Interviewer: What is the target, and where does the binder sit?

Designer: It is a JAB domain-containing protein from TACK group archaea. A 73-residue minibinder lies across one of its helices and a neighboring strand and loop. All structures and binding effects here are computed, with none tested experimentally.

Interviewer: The target sequence is: MKIYFCENVLYSLLSYARDMHPREIFLLLRGKRFRDGFLIYEFLFPPLTTLGKGFVSFNPSMIPIDLTIIGSLHSHPSGILEPSVEDYSGMYGVIMVIIAYPYNGVDCIAVFDKDGRHVHFEVVESSKC

The starting binder is: NRLERAEAQVERRAREQPELAEYFDIMREILRKYNGRIDDEQFDADLKKHLPPDSYEFPMMKALFRLIMSSLQ

This is the structural model for those sequences.
């Protein structure tokens, strides 16, 4: 399985992570079948109320069943491109994408499957998305 | 027709996440002001008139803007 990122989506995600740093981001990724894998062409925000009212976690039951949501993305302000133990307990879909400080290019991005193996990815020009 | 395409993207997303309706209303207002032809710097400046720059939602709105505008190409 290969992963492809629409360039425009990837730039938006990197910029968002930079704007939020040092706060972590967490997003859902929308994808479709493409060549020998999936193309990630959109992201969704989880519910905004993660603080203040006594809940702090993503709740999957608040998202409609949607087969186009293939995975999640979160950021590591530490700069570490490896999943933590806690990351696996919260994994959604078939891939987990980590982006890490300084959020400035593909060297700051890693993709993992449910078994914790690295997944190869490529960037696709926005015109092909 | 650029404004119409941008508004269609905003409307689709607003239907998916109705809890964000207030923020999609702000997005539409700004897009209409510039007839859908607005860059990141202009969006940032106009967004500051609606939201504090240090709010949790400010960077979220910038990310949504970038995603919507890039989808029009």
């Amino acid at each position: 399985m290969k992963i492809y990122f629409c360039e425009n989506v990837l730039y938006s995600l990197l910029s968002y992570a930079r704007d939020m740093h040092p706060r972590e981001i967490f997003l859902l990724l929308r994808g479709k079948r493409f060549r020998d894998g999936f193309l990630i062409y959109e992201f969704l925000f989880p519910p905004l109320t993660t603080l203040g009212k006594g809940f702090v976690s993503f709740n999957p039951s608040m998202i409609p069943i949607d087969l186009t949501i293939i995975g999640s993305l979160h950021s590591h302000p530490s700069g570490i491109l490896e999943p933590s133990v806690e990351d696996y307990s919260g994994m959604y879909g078939v891939i987990m994408v980590i982006i890490a400080y300084p959020y400035n290019g593909v060297d700051c991005i890693a993709v993992f499957d449910k078994d914790g193996r690295h997944v190869h990815f490529e960037v696709v020009e926005s015109s092909k998305c | 027709n650029r404004l119409e395409r941008a508004e269609a993207q905003v409307e689709r997303r607003a239907r998916e996440q109705p809890e964000l309706a207030e923020y999609f209303d702000i997005m539409r207002e700004i897009l209409r002001k510039y007839n859908g032809r607005i860059d990141d710097e202009q969006f940032d400046a106009d967004l500051k008139k609606h939201l504090p720059p240090d709010s949790y939602e400010f960077p979220m709105m910038k990310a949504l803007f970038r995603l919507i505008m890039s989808s029009l190409q």

Should I worry that the binder mutation L64Q might wreck binding?

Designer: No, predicted binding is about the same. In binder helix 4, glutamine rests against target F45 as leucine does. The parent sequence, our best so far, stays unchanged.

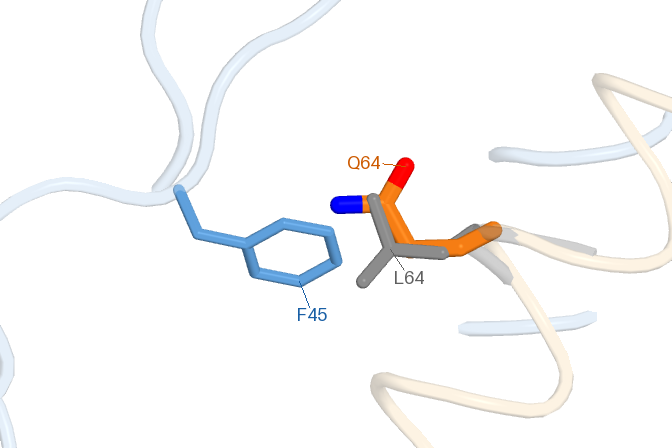
L64Q beside target F45, with the old side chain gray, the new orange and target residues blue. The close-ups each come from a single predicted structure, whose polar contacts are dashed; the discussion ignores those that don't recur across predictions.

Interviewer: Will the target be bound less tightly after E19D and M60Q?

Designer: No, more tightly, the predictions say. In a binder loop, the shorter D19 meets target P47, where glutamate has no steady contact. In helix 4, Q60 keeps methionine's contact with target F45 and trades L48 for Y16, whose hydroxyl-bearing ring may suit an amide. Neither mutation can take sole credit, and both carry forward.

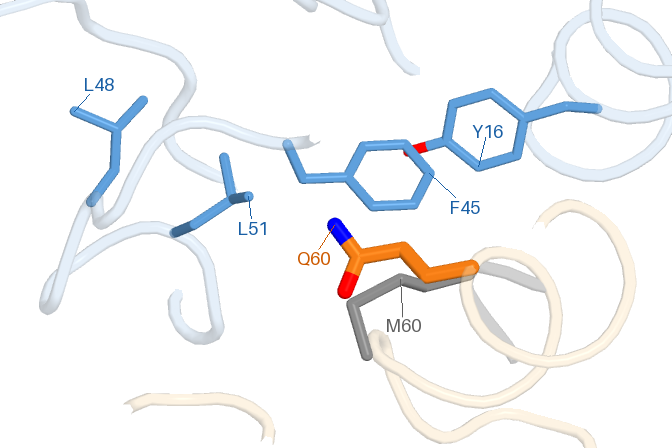
M60Q with target Y16, F45, L48 and L51.

Interviewer: Does a variant with D19I and L20W bind less or more avidly than the parent sequence?

Designer: Far less avidly, by prediction. Binder I19 loses target P47, while W20 presses on target F45, which leucine only grazes. The loop may struggle to fit a branched residue beside a bulky ring, but their effects are not separated. Both are dropped.

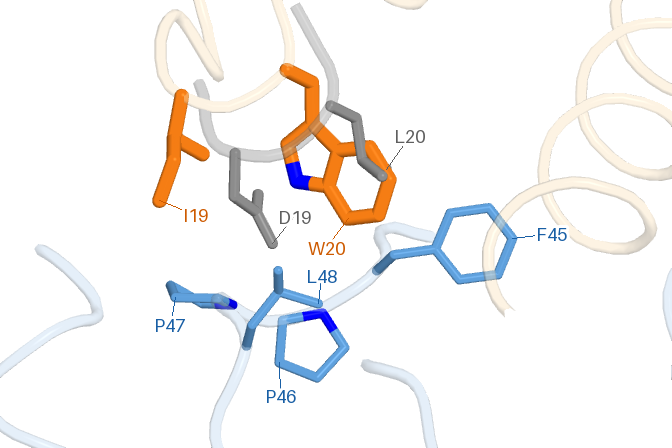
D19I and L20W with target F45, P46, P47 and L48.

Interviewer: Would L20I with Q60L bind better or worse?

Designer: Much worse, as modeled, so neither stays. Binder I20 only brushes the target, and L60 keeps target F45 but loses Y16. Binder Q17 also leaves target L44, binder D19 shifts from P47 to L48, and binder A63 loses its backbone hydrogen bond to S12. That suggests the pair unsettles the wider fit.

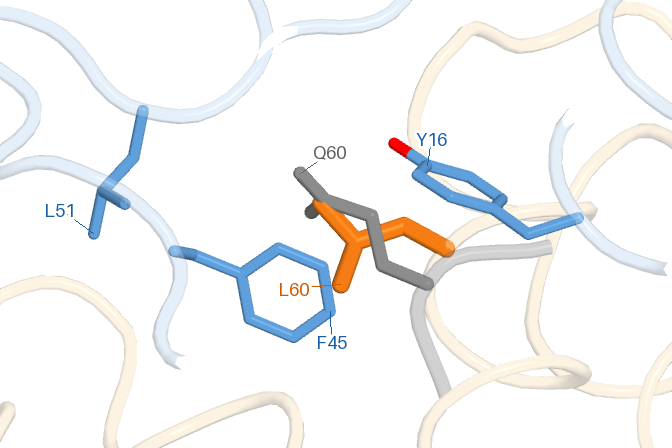
Q60L with target Y16, F45 and L51.

Interviewer: Say we put L64Q into the current parent sequence. Gain, loss or no real change?

Designer: A predicted gain, and it carries forward. Here leucine touches target F43 and F45, and glutamine only F45. Binder E16 gains target L44, while binder R66 gives up its salt bridge to target D19 and hydrogen-bonds to the S12 backbone. These mixed changes don't clearly explain the gain, but the same mutation is neutral in the starting binder, so its value appears to depend on E19D, M60Q or both.

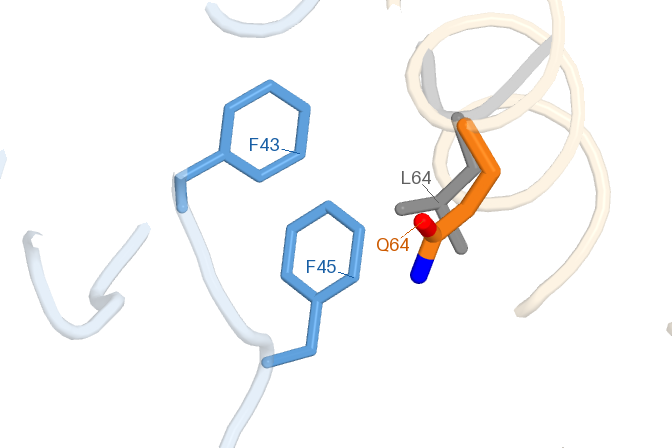
L64Q with target F43 and F45.

Interviewer: Does R13F improve binding, or is it a liability?

Designer: It improves predicted binding and is kept. In binder helix 1, arginine forms a salt bridge with target E42 and a hydrogen bond to the F43 backbone. Phenylalanine gives those up and lies against E42 and L44, while binder Q64 now bonds to that backbone. Covering the strand's nonpolar surface with a ring, while glutamine satisfies its backbone, plausibly outweighs the lost charge pair.

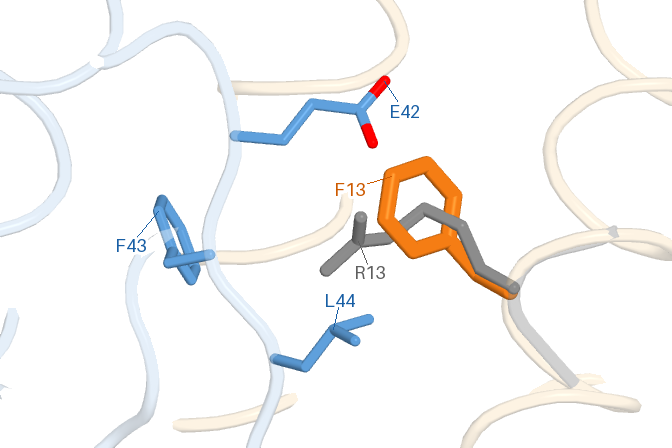
R13F with target E42, F43 and L44.

Interviewer: Should I worry about L20K together with A63L?

Designer: Yes, binding is predicted to worsen sharply, and both are discarded. Binder K20 still touches target F45, but brings a charge near that ring. In helix 4, A63 sits against target Y16 and F43; leucine also reaches L13 and F45, while binder Q64 loses its hold on F43 and F45. The extra bulk may wedge the helix away, though lysine could share the blame.

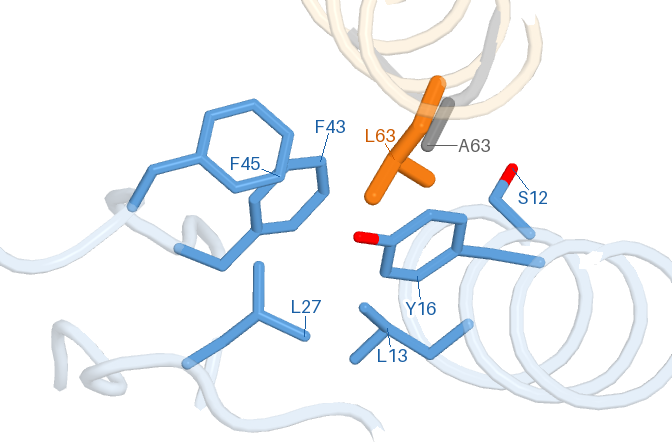
A63L with target S12, L13, Y16, L27, F43 and F45.

Interviewer: Will the target be held less tightly after Y56F?

Designer: No, about equally tightly in the models. Without its hydroxyl, this binder loop residue keeps target M20 and exchanges L48 for R23. The ring seems sufficient, but the parent sequence retains tyrosine.

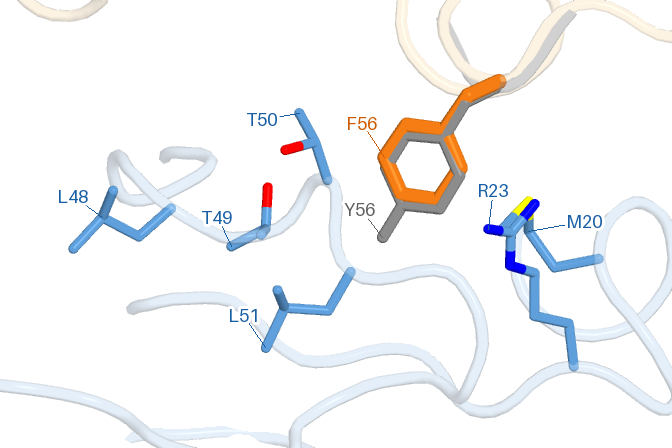
Y56F with target residues including M20, R23 and L48.

Interviewer: Is binding less or more avid with Q17K and R66N?

Designer: Less avid, by prediction, so this step is dropped. In the binder loop, Q17 touches target L44 and hydrogen-bonds to the F45 backbone; lysine instead touches F45 and bonds to the P46 backbone. Binder D19 and L20 lose their packing, suggesting a displaced loop. In helix 4, the shorter N66 still bonds to target S12 but loses arginine's packing and backbone bond there. Either mutation could contribute.

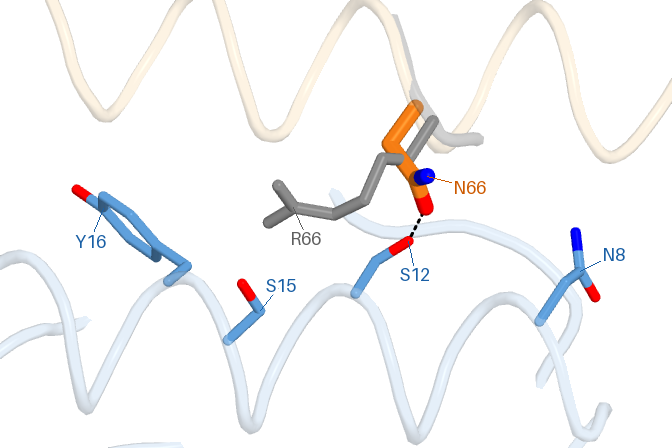
R66N with target N8, S12, S15 and Y16.

Interviewer: Would R66H alone bind better or worse than the parent sequence?

Designer: Neither; the prediction is about the same. Histidine leaves target S12 for Y11, and binder S71 gains a hydrogen bond to target N8, perhaps offsetting the loss. Arginine stays.

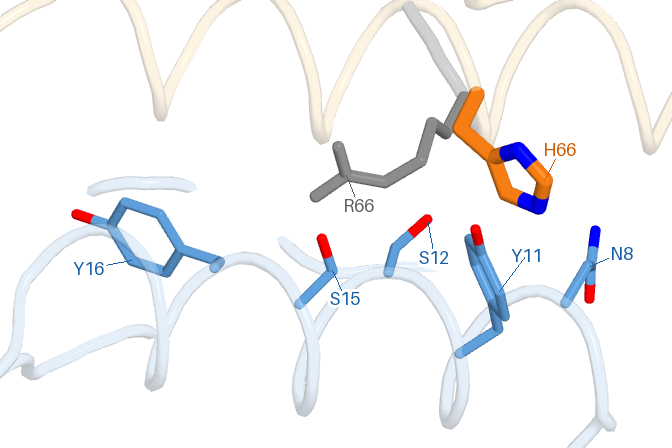
R66H with target N8, Y11, S12, S15 and Y16.

Interviewer: Say we make it R66Y. Gain, loss or no real change?

Designer: No real change is predicted, and it isn't kept. Tyrosine lies along target N8, Y11 and S12 without arginine's hydrogen bonds, and binder S71 again bonds to N8. This stretch of target helix seems to accept either ring packing or polar bonding.

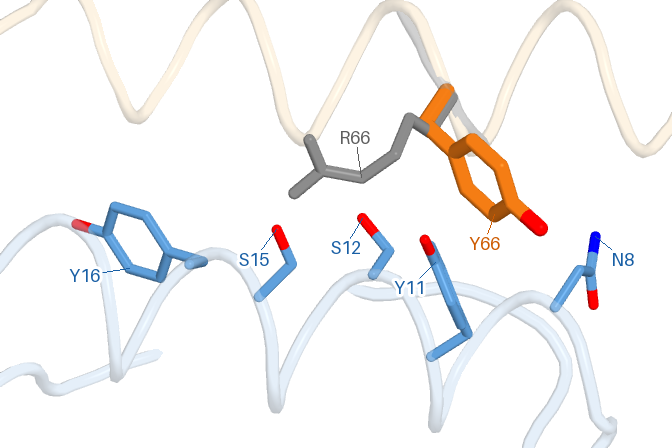
R66Y with target N8, Y11, S12, S15 and Y16.

Interviewer: Is A14G an improvement or a liability?

Designer: Neither; it is computed to be neutral. This helix 1 position has no steady target contact with either residue. Glycine can loosen a helix, but no cost shows here. Alanine remains.

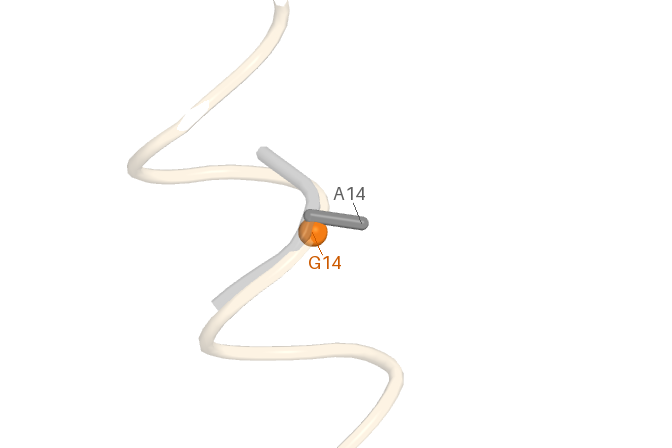
A14G, with no target residue close enough to draw.

Interviewer: Should I fear that Q60M might spoil binding?

Designer: No, predicted binding hardly moves. Methionine keeps target Y16 and F45 and adds L48, while binder Q64 loses its bond to the F43 backbone. Nonpolar packing may balance that loss. Q60 stays, though it appears dispensable in this background.

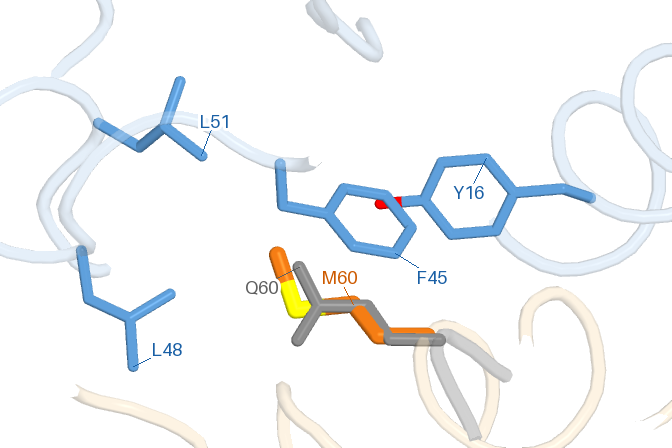
Q60M with target Y16, F45, L48 and L51.

Interviewer: Will the target be bound less tightly after E16Y?

Designer: Yes, far less tightly, as modeled. In binder helix 1, E16 forms a salt bridge with target R30 and touches L44. Tyrosine touches both but cannot pair charges. Binder F13 also loses L44, and Q64 and R66 lose their bonds to the target backbone. The salt bridge probably helps seat the binder, despite the like charge of target D66 nearby. Glutamate stays.

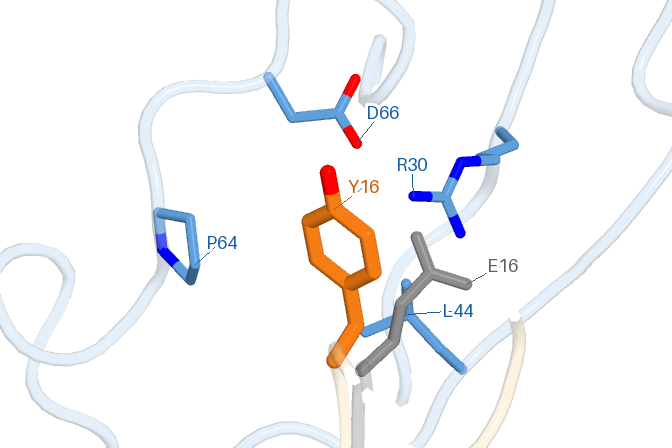
E16Y with target R30, L44, P64 and D66.

Interviewer: Does the D19G variant bind less or more avidly?

Designer: About equally avidly, by prediction. Binder D19 touches target P47 and hydrogen-bonds to the L48 backbone, whereas glycine makes no lasting contact. Those interactions seem to add little net benefit here. The parent sequence is unchanged.

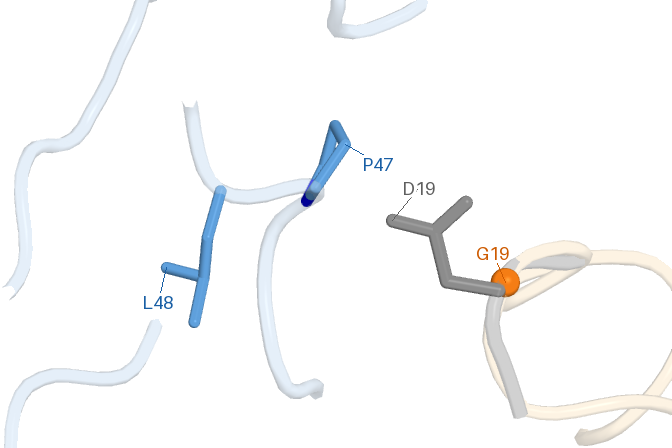
D19G with target P47 and L48.

Interviewer: Would D19Q bind better or worse?

Designer: About the same in the models, so aspartate stays. The longer glutamine keeps target P47 and bonds to the F45 and P46 backbone in place of L48. A negative charge seems unnecessary here.

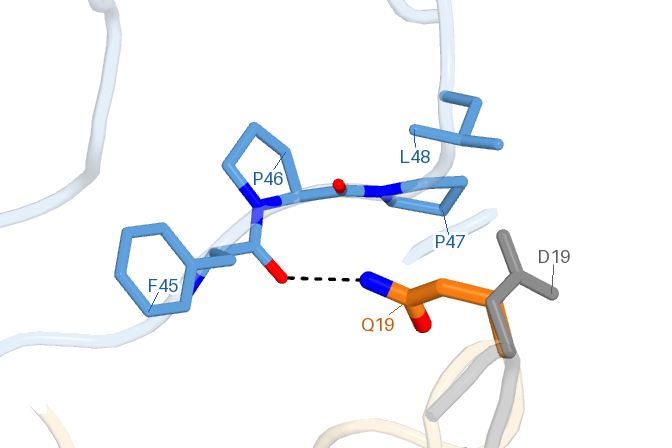
D19Q with target F45, P46, P47 and L48.

Interviewer: Which design comes out best?

Designer: The one carrying R13F, E19D, M60Q and L64Q. It is predicted to bind far better than the start, with a confidently modeled interface. Its sequence is: NRLERAEAQVERFAREQPDLAEYFDIMREILRKYNGRIDDEQFDADLKKHLPPDSYEFPQMKAQFRLIMSSLQ

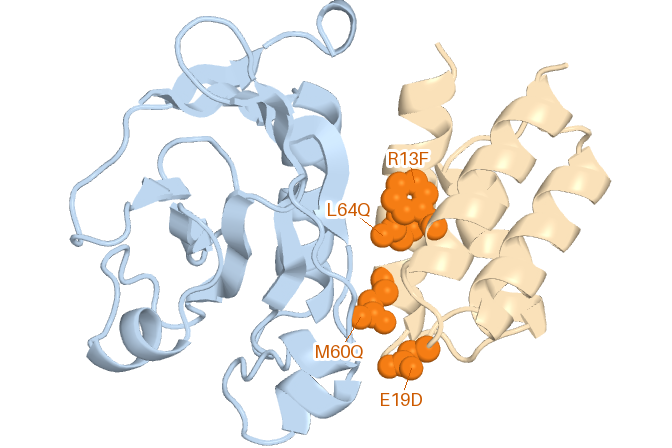
The final complex, with the target pale blue, the binder pale orange and side chains that differ from the start as orange spheres.

Interviewer: What does this target want from a binder?

Designer: Along the target strand, the predictions favor a ring at binder position 13 over E42 and L44, an acid at 16 facing R30, and glutamine at 64 beside F43 and F45, given the right background. Binder position 60 accepts glutamine or methionine against target Y16 and F45. Position 56 takes tyrosine or phenylalanine, 66 takes arginine, histidine or tyrosine, and 19 takes aspartate, glycine or glutamine. Salt bridges from binder R12 to target E42 and binder K62 to target D19 are present in the final design, though no step tests them.

The predictions disfavor trading the acid at 16 for tyrosine. They also favor keeping binder Q17, L20 and the small A63, with less certainty about each, because every loss at those positions comes with a second mutation.